The starting design was a 122-residue nanobody against a helix-turn-helix type 11 domain-containing protein from Flavobacteriaceae. All structures and binding outcomes here were computed, and none came from an experiment.

Target sequence: MVLRKYINRIEQLDQLIRLESTGNPEECAKKLNISKRSLYSLIDELKKDFKCPIIYSRHKRSYIYTKEGTISGFHFKSKYKIKSK

Starting design: QVQLQESGGGLVQAGGSLRLSCAVSGSTSGISSIDWYRQAPGKQRELVASLFTDGFTAYADSVKGRFTITRDNAKNTVYLQMNSLKPEDTAVYYCHARTRRPGIILSYDDYWGQGTQVTVSS

The predicted pose of the binder on its target:
Amino acid sequence: MVLRKYINRIEQLDQLIRLESTGNPEECAKKLNISKRSLYSLIDELKKDFKCPIIYSRHKRSYIYTKEGTISGFHFKSKYKIKSK
Amino acid sequence: QVQLQESGGGLVQAGGSLRLSCAVSGSTSGISSIDWYRQAPGKQRELVASLFTDGFTAYADSVKGRFTITRDNAKNTVYLQMNSLKPEDTAVYYCHARTRRPGIILSYDDYWGQGTQVTVSS
């Protein structure tokens, strides 16, 4: 499924960043099996839309988080709960 | 609920090897990754290795090349093979499951084992 693959990629990237083991952008893209352009777009979206405090650290040769935290996703909110039988 | 039970810890001399096991049971269909964390005395718990359901693995730089995380699907068990152990690897090692919350994208519950002690003597 297209959405599940995208979510899995975000999950993997998140863990690589937490481990400070992405490598440089080209290496990171290779680990995730995506293009470098797609990686830059993904990082940009995480920073802008999800407020992820991601920077690239030259010394660590990795993307890193500068603050502790978690990514909080989205869900459909119903105004009332429907229980199925 | 996911239940995790670690085993395989112990005392080993520097340069030696240990294999940790994490038996995984319960409602496993939502698991995103099985991870190993460690906590040395007086330090914060740190992520060491991750294994995703599609086989993707990731390691902390401090253990890369020495530790290998694997899975035996028939036994529902995840292993951490630890080679070339150093005194700095001394810690309690925790198995962790990151489990997706139904209906919420990128939201997780955390399940932890009780931990297993690894002590590396010089």

Numbering runs sequentially along each chain, without an antibody scheme. The nanobody sat along a target helix, where Glu11 was engaged by binder Ser32, Arg100 and Tyr108, Gln12 by binder Asp54, and Gln15 by binder Asp35 and Ser50. The CDR2 rings of Phe52 and Phe56 lay against the same helix. In CDR3, Ile105 and Leu106 met hydrophobic side chains and paired with the backbone of a target loop at Gly73 and Phe74.

## Phe52Thr and Leu106Phe

The predicted affinity with Phe52Thr and Leu106Phe trailed that of the starting design. Phe52 had covered target Glu11, Gln12 and Gln15, while Leu106 had nestled against target Ile10, Phe50 and Ile71. The variant could not be placed reliably. Losing the broad ring at 52 may have mattered, but the two effects were not separated.

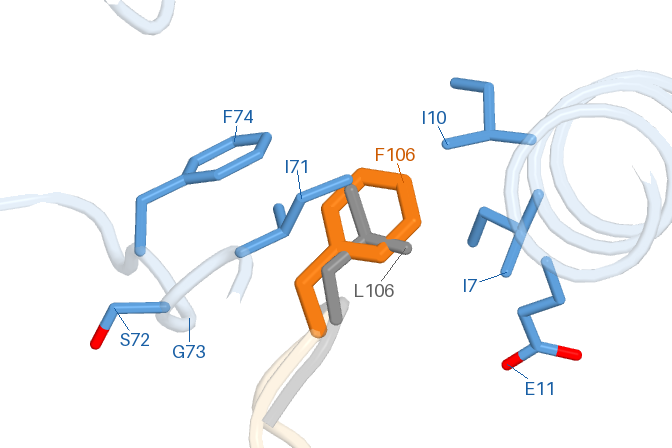
Leu106Phe is shown with the old side chain in gray, the new one in orange, and target residues including Ile10 and Ile71 in blue. Only one of the repeated predictions is pictured each time, with dashes for its possible hydrogen bonds; some don't hold up in repeat predictions, and the text doesn't count them.

## Ser50Leu and Arg98Phe

Ser50Leu in CDR2 with Arg98Phe in CDR3 was predicted to destabilize binding. Ser50 had hydrogen-bonded to target Gln15, and Arg98 had formed a salt bridge with target Asp14. The new arrangement was uncertain, but neither hydrophobic replacement could supply those polar bonds.

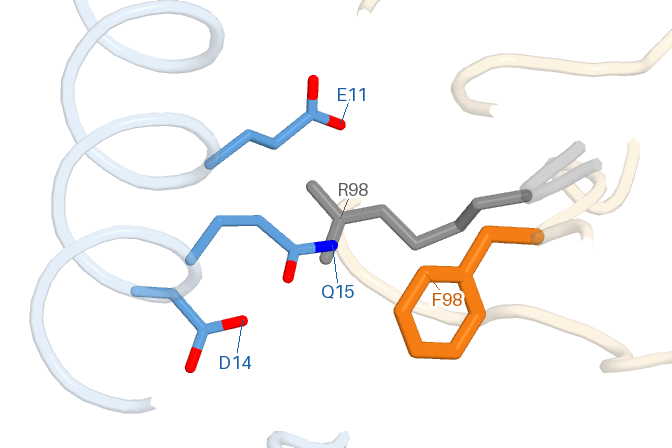
Arg98Phe is shown beside target Glu11, Asp14 and Gln15.

## Ser50Thr, Arg98Pro and Ile104Leu

Together, Ser50Thr, Arg98Pro and Ile104Leu were likely a wash. Thr50 retained a hydroxyl and the bond to target Gln15, and Leu104 in CDR3 rested on target His75 as isoleucine had. Pro98 gave up the salt bridge, and binder Ser32 lost its bond to target Glu11, suggesting that neither interaction was essential.

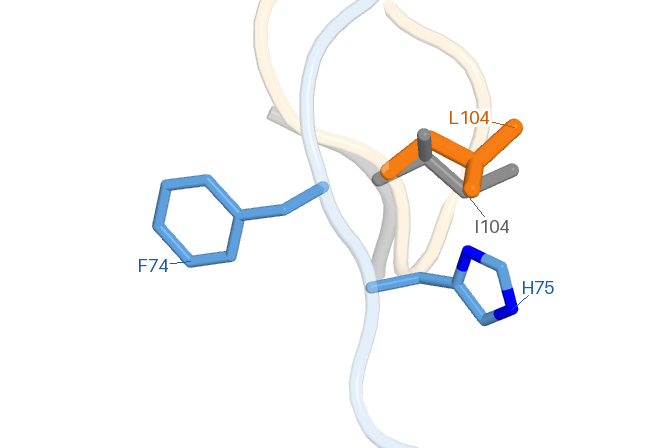
Ile104Leu is shown with target Phe74 and His75.

## Ser32Arg, Arg98Asn and Tyr108Arg

Predicted binding by the Ser32Arg, Arg98Asn and Tyr108Arg variant resembled that of the starting design. In CDR1, Arg32 replaced a hydrogen bond to target Glu11 with a salt bridge. Asn98 lost the bridge to target Asp14, but Arg108 left Glu11 to take it over and also bonded to target Gln15. These gains may have been offset by Arg108 approaching the positive target Arg18 and by Leu106 losing its backbone bond to target Gly73.

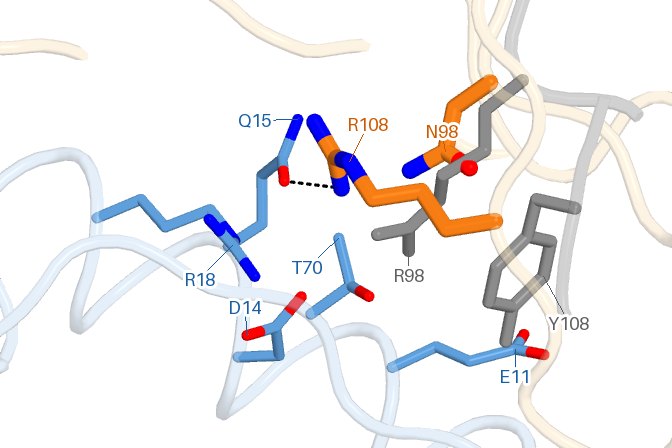
Tyr108Arg and Arg98Asn are shown with target Glu11, Asp14, Gln15 and Arg18.

## Asp54Asn, Phe56Leu and Leu106Asn

Asp54Asn, Phe56Leu and Leu106Asn probably impaired binding severely. In CDR2, Asp54 had bonded to target Gln12, and Phe56 had lain across target Gln12, Leu16 and Leu32. The substitutions removed a charge, shrank that ring to a branched chain and made hydrophobic position 106 polar. Without a dependable model of the complex, the loss could not be assigned to any one of them.

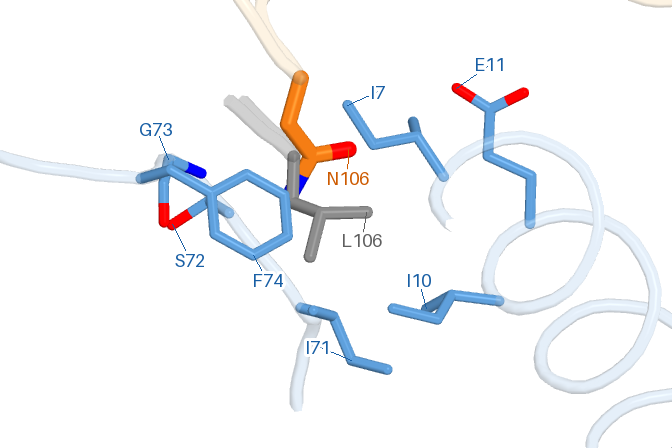
Leu106Asn is shown among target Ile7, Ile10, Ile71 and Gly73.

## Tyr59Ile

Tyr59Ile, within CDR2, had a neutral influence on predicted binding. Both residues hydrogen-bonded to target Ser21 through their backbone, which probably explains why the side chain mattered little.

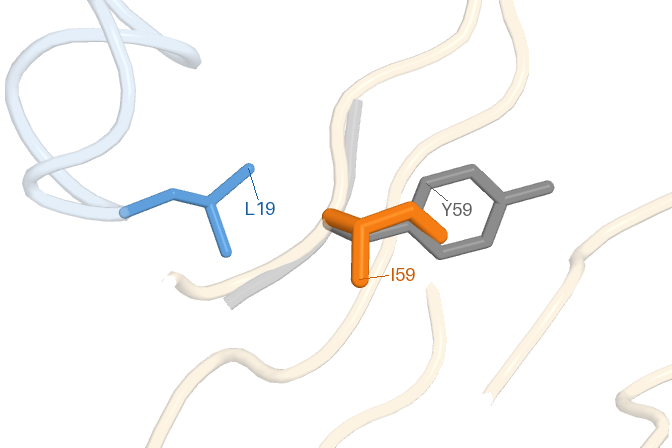
Tyr59Ile is shown next to target Leu19.

## Phe56Leu, Arg100Met and Ile104Leu

The computed affinity with Phe56Leu, Arg100Met and Ile104Leu fell below that of the starting design, and the binding geometry was unclear. Methionine removed a positive charge near target Arg4, but could not reproduce arginine's salt bridge to target Glu11 and was poorly suited to its hydrogen bond with target Asn8. Since Ile104Leu had appeared in a neutral variant, those losses or the missing Phe56 ring seemed likelier causes.

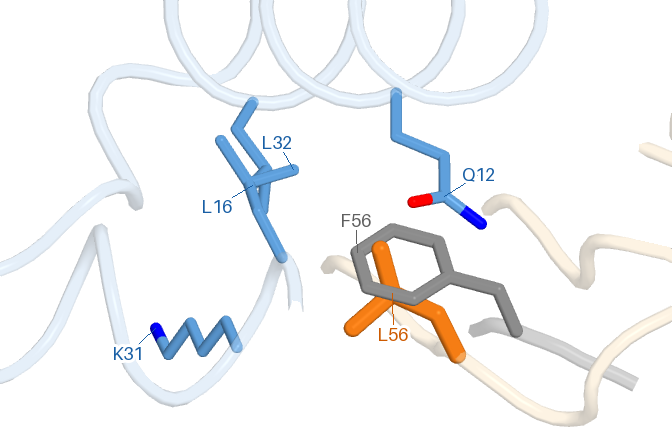
Phe56Leu is shown with target Gln12, Leu16, Lys31 and Leu32.

## Asp35Thr, Leu106Thr and Tyr108His

For Asp35Thr, Leu106Thr and Tyr108His, the predicted effect on binding was neutral. Thr35 in CDR1 kept the bond to target Gln15. Thr106 traded leucine's hydrophobic contacts for a hydrogen bond to the backbone of target Phe74, His108 let go of target Glu11, and binder Ile105 lost its backbone pairing. New packing by binder Leu47, Ser50 and Ile105, against target Arg18, Gln15 and Leu3 respectively, may have compensated.

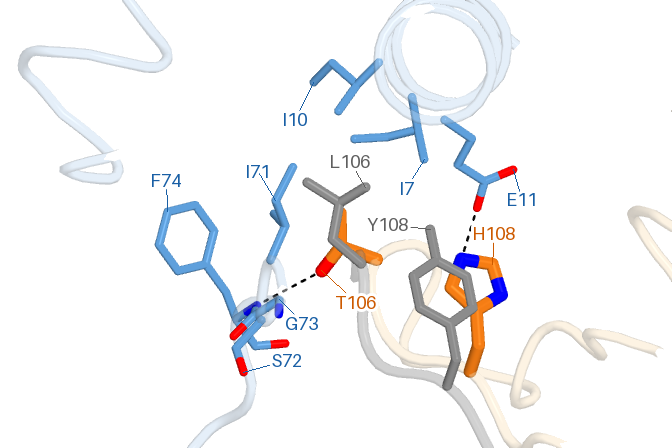
Leu106Thr and Tyr108His are shown with target Glu11, Gly73 and Phe74.

## Ser33Tyr, Tyr59Val and Ile105Leu

The combination of Ser33Tyr, Tyr59Val and Ile105Leu was likely an improvement, and it was carried forward as the best design so far. Ser33 in CDR1 had only grazed target Gln15, whereas the larger tyrosine lay against it. Val59 kept the backbone bond to target Ser21. Leu105 shifted from target Ile7 to Leu3 and stayed paired with Phe74, though not Gly73. Binder Arg98 lost its salt bridge, and Leu106 its contact with target Ile71. The added cover over Gln15 was a plausible source of the gain, but was not tested alone.

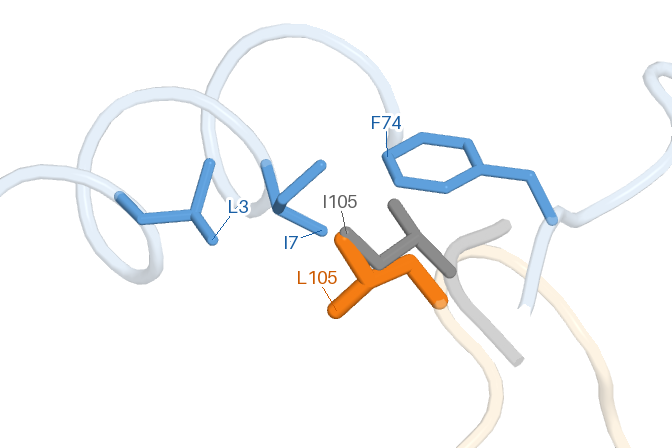
Ile105Leu is shown with target Leu3, Ile7 and Phe74.

## Ser32Gln, Asp54Leu and Leu106Gln

Modelled binding by the Ser32Gln, Asp54Leu and Leu106Gln variant lagged far behind that of the best design so far, and no trustworthy placement emerged. Ser32 had bonded to target Glu11. Leu54 could not maintain aspartate's hydrogen bond to target Gln12, and Gln106 put an amide where leucine had touched target Ile7. Any of these changes could have contributed.

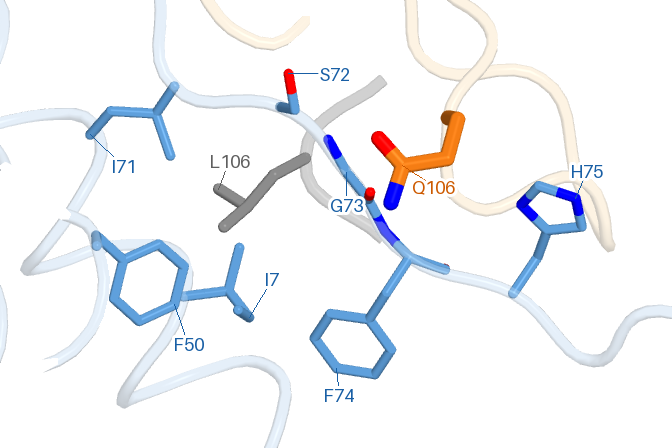
Leu106Gln is shown laid onto the earlier design's pose, with target Ile7, Phe50, Ile71 and Gly73.

## Phe56Thr and Ile104Gly

Phe56Thr with Ile104Gly probably weakened binding. Thr56 only brushed target Gln12 and no longer reached Leu16 or Leu32, while Gly104 gave up most of the contact with target His75. Binder Phe52 also slipped off target Glu11. Threonine appeared too small to cover the hydrophobic patch beneath the Phe56 ring.

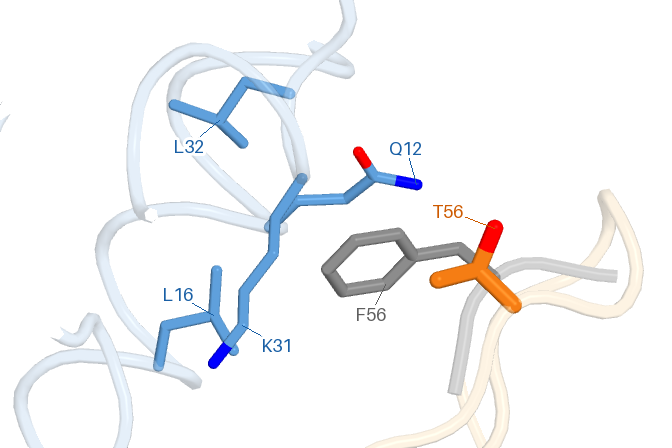
Phe56Thr is shown beside target Gln12, Leu16 and Leu32.

## Ser50Gln

Ser50Gln, within CDR2, was predicted to disfavor binding strongly. Serine's short side chain had bonded to target Gln15. Glutamine can also form hydrogen bonds but may have been too long for the space, although the modelled complex was too uncertain to confirm this.

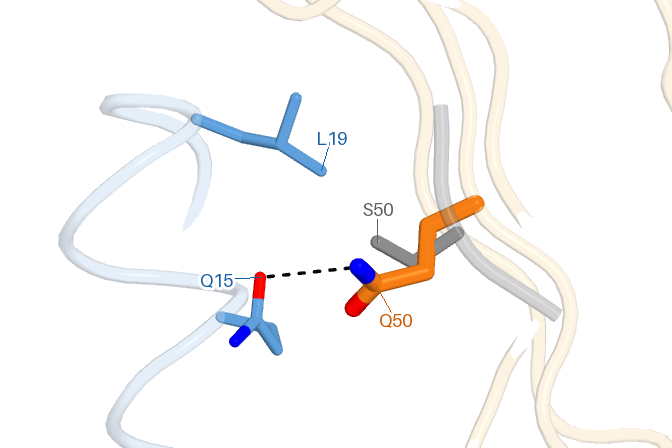
Ser50Gln is shown with target Gln15 and Leu19.

## Ser50Gly

The expected affinity with Ser50Gly was far below that of the best design so far, and the variant's position on the target was unresolved. Glycine removed the hydroxyl that bonded to target Gln15 and may have loosened the backbone. Alongside the leucine, threonine and glutamine variants, this suggested a need for a small hydroxyl-bearing side chain.

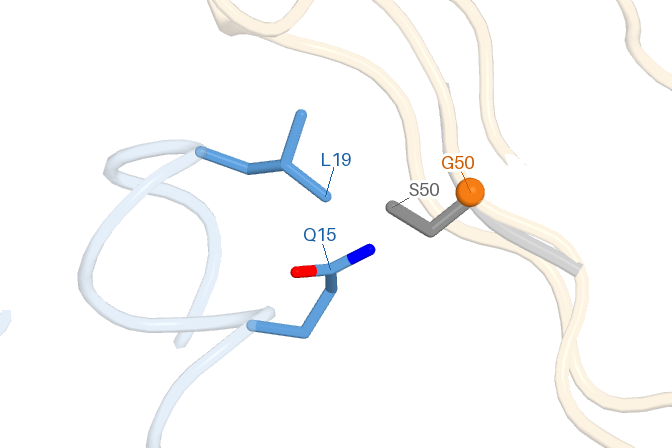
Ser50Gly is shown beside target Gln15 and Leu19.

## Leu106Tyr

The computed verdict on Leu106Tyr was neutral for binding, so leucine stayed. Tyrosine preserved the contact with target Ile7 and the backbone bond to Gly73, and also reached target Ile10, Glu11 and Ile71. The site evidently had room for a ring, but the contacts did not explain why wider packing brought no gain.

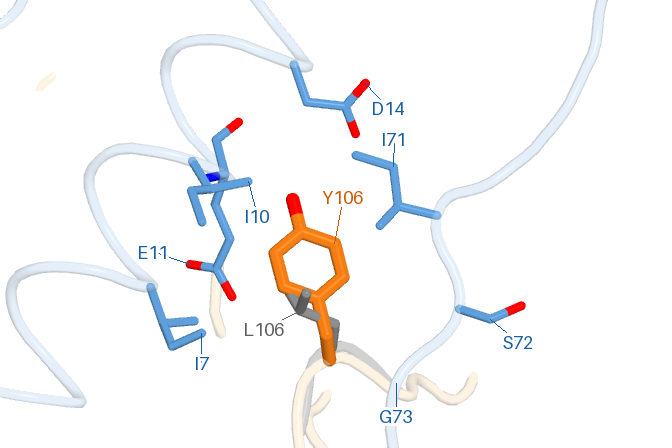
Leu106Tyr is shown among target Ile7, Ile10, Glu11 and Ile71.

## Tyr108Asp

Tyr108Asp was likely a step forward, and it joined the best design so far. Tyrosine had leaned on target Glu11 and hydrogen-bonded to it, whereas aspartate made no lasting contact with the target. Neighboring binder Ser107 now bonded to Glu11 through both backbone and side chain, while binder Ser32 lost its own bond there. The benefit thus seemed indirect, perhaps from CDR3 settling differently around the glutamate.

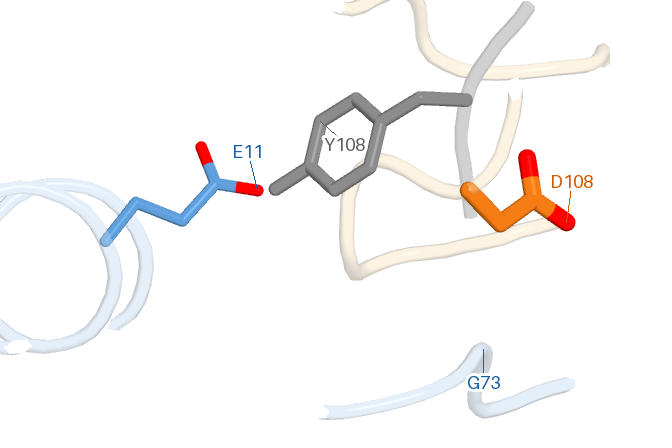
Tyr108Asp is shown with target Glu11 and Gly73.

## Asp35Asn and Ile104Gly

Predicted binding by the Asp35Asn and Ile104Gly variant surpassed that of the best design so far, and both substitutions were kept. Asn35 held the bond to target Gln15 without a charge, and Gly104 merely skimmed target Arg4, Phe74 and His75. Binder Tyr33 gained packing against target Glu11, as did Ser50 against target Gln15. A neutral amide may have been easier to bury, or glycine may have relaxed the loop. The result also pointed to Phe56Thr as the likelier liability in its earlier pairing with Ile104Gly.

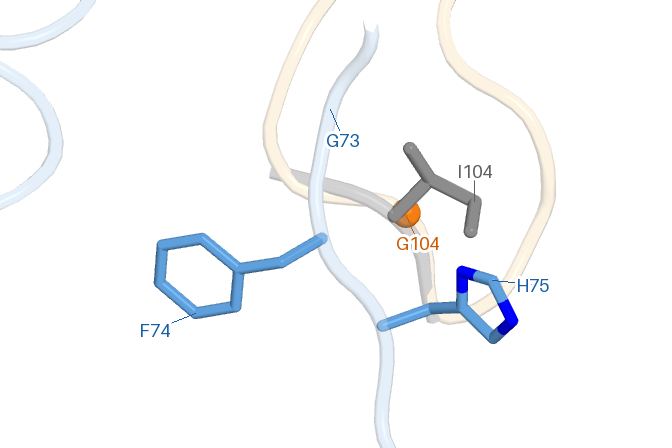
Ile104Gly is shown with target Gly73, Phe74 and His75.

## Phe52Arg and Phe56Pro

Phe52Arg and Phe56Pro probably impaired binding greatly. Arg52 lay against target Asn8 instead of Glu11, Gln12 and Gln15, and Pro56 had no persistent target contact. Binder Asp54 also lost its bonds to target Asn8 and Gln12. Although Arg98 regained its bridge to target Asp14, this apparently could not make up for removing both rings from the helix.

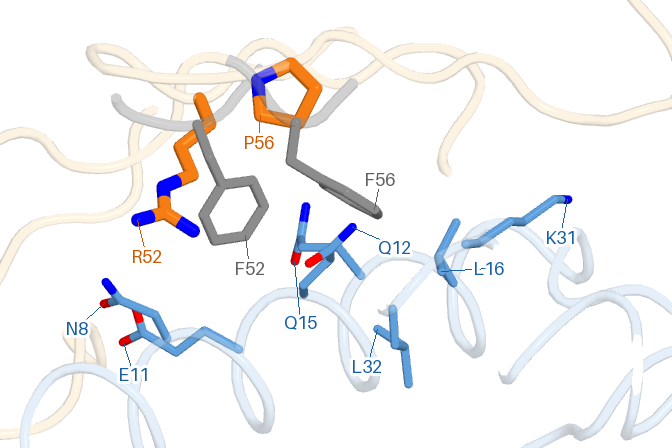
Phe52Arg and Phe56Pro are shown with target Asn8, Glu11, Gln12, Gln15 and Leu16.

## The resulting design and the target's preferences

The best design overall carried Ser33Tyr, Asp35Asn, Tyr59Val, Ile104Gly, Ile105Leu and Tyr108Asp. It was predicted to bind far better than the starting design, and its interface was modelled with confidence.

Final design: QVQLQESGGGLVQAGGSLRLSCAVSGSTSGISYINWYRQAPGKQRELVASLFTDGFTAVADSVKGRFTITRDNAKNTVYLQMNSLKPEDTAVYYCHARTRRPGGLLSDDDYWGQGTQVTVSS

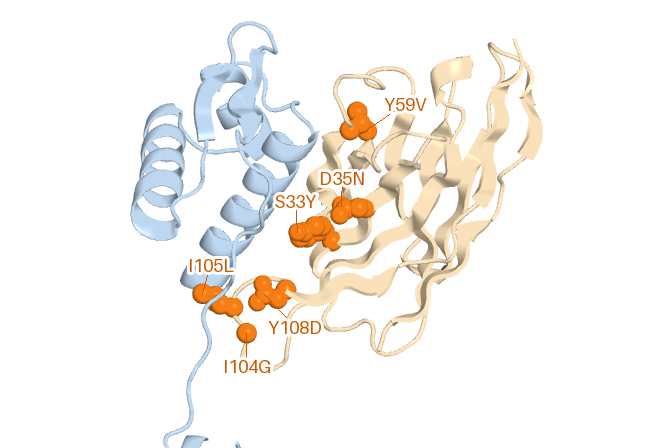
The final complex is shown with the target in pale blue, the binder in pale orange, and side chains that differ from the start as orange spheres.

The predictions favored a binder that enclosed target Gln15 with a small hydroxyl at position 50, a hydrogen-bonding partner such as asparagine at 35, and rings at 33 and 52. They also favored keeping Asp54 bonded to target Asn8 and Gln12, and Phe56 spread over target Leu16 and Leu32. In CDR3, the preferred arrangement had a hydrophobic residue at 105 paired with the backbone of target Phe74, leucine or tyrosine at 106 beside target Ile7, and aspartate at 108 with Ser107 holding target Glu11. Binder positions 59 and 104 were permissive, and a salt bridge to target Asp14 appeared dispensable.

The clearest thing to avoid was replacing Ser50 with a long side chain or none at all. Every variant that replaced Phe52 or Phe56 also lost predicted affinity, although neither was changed alone.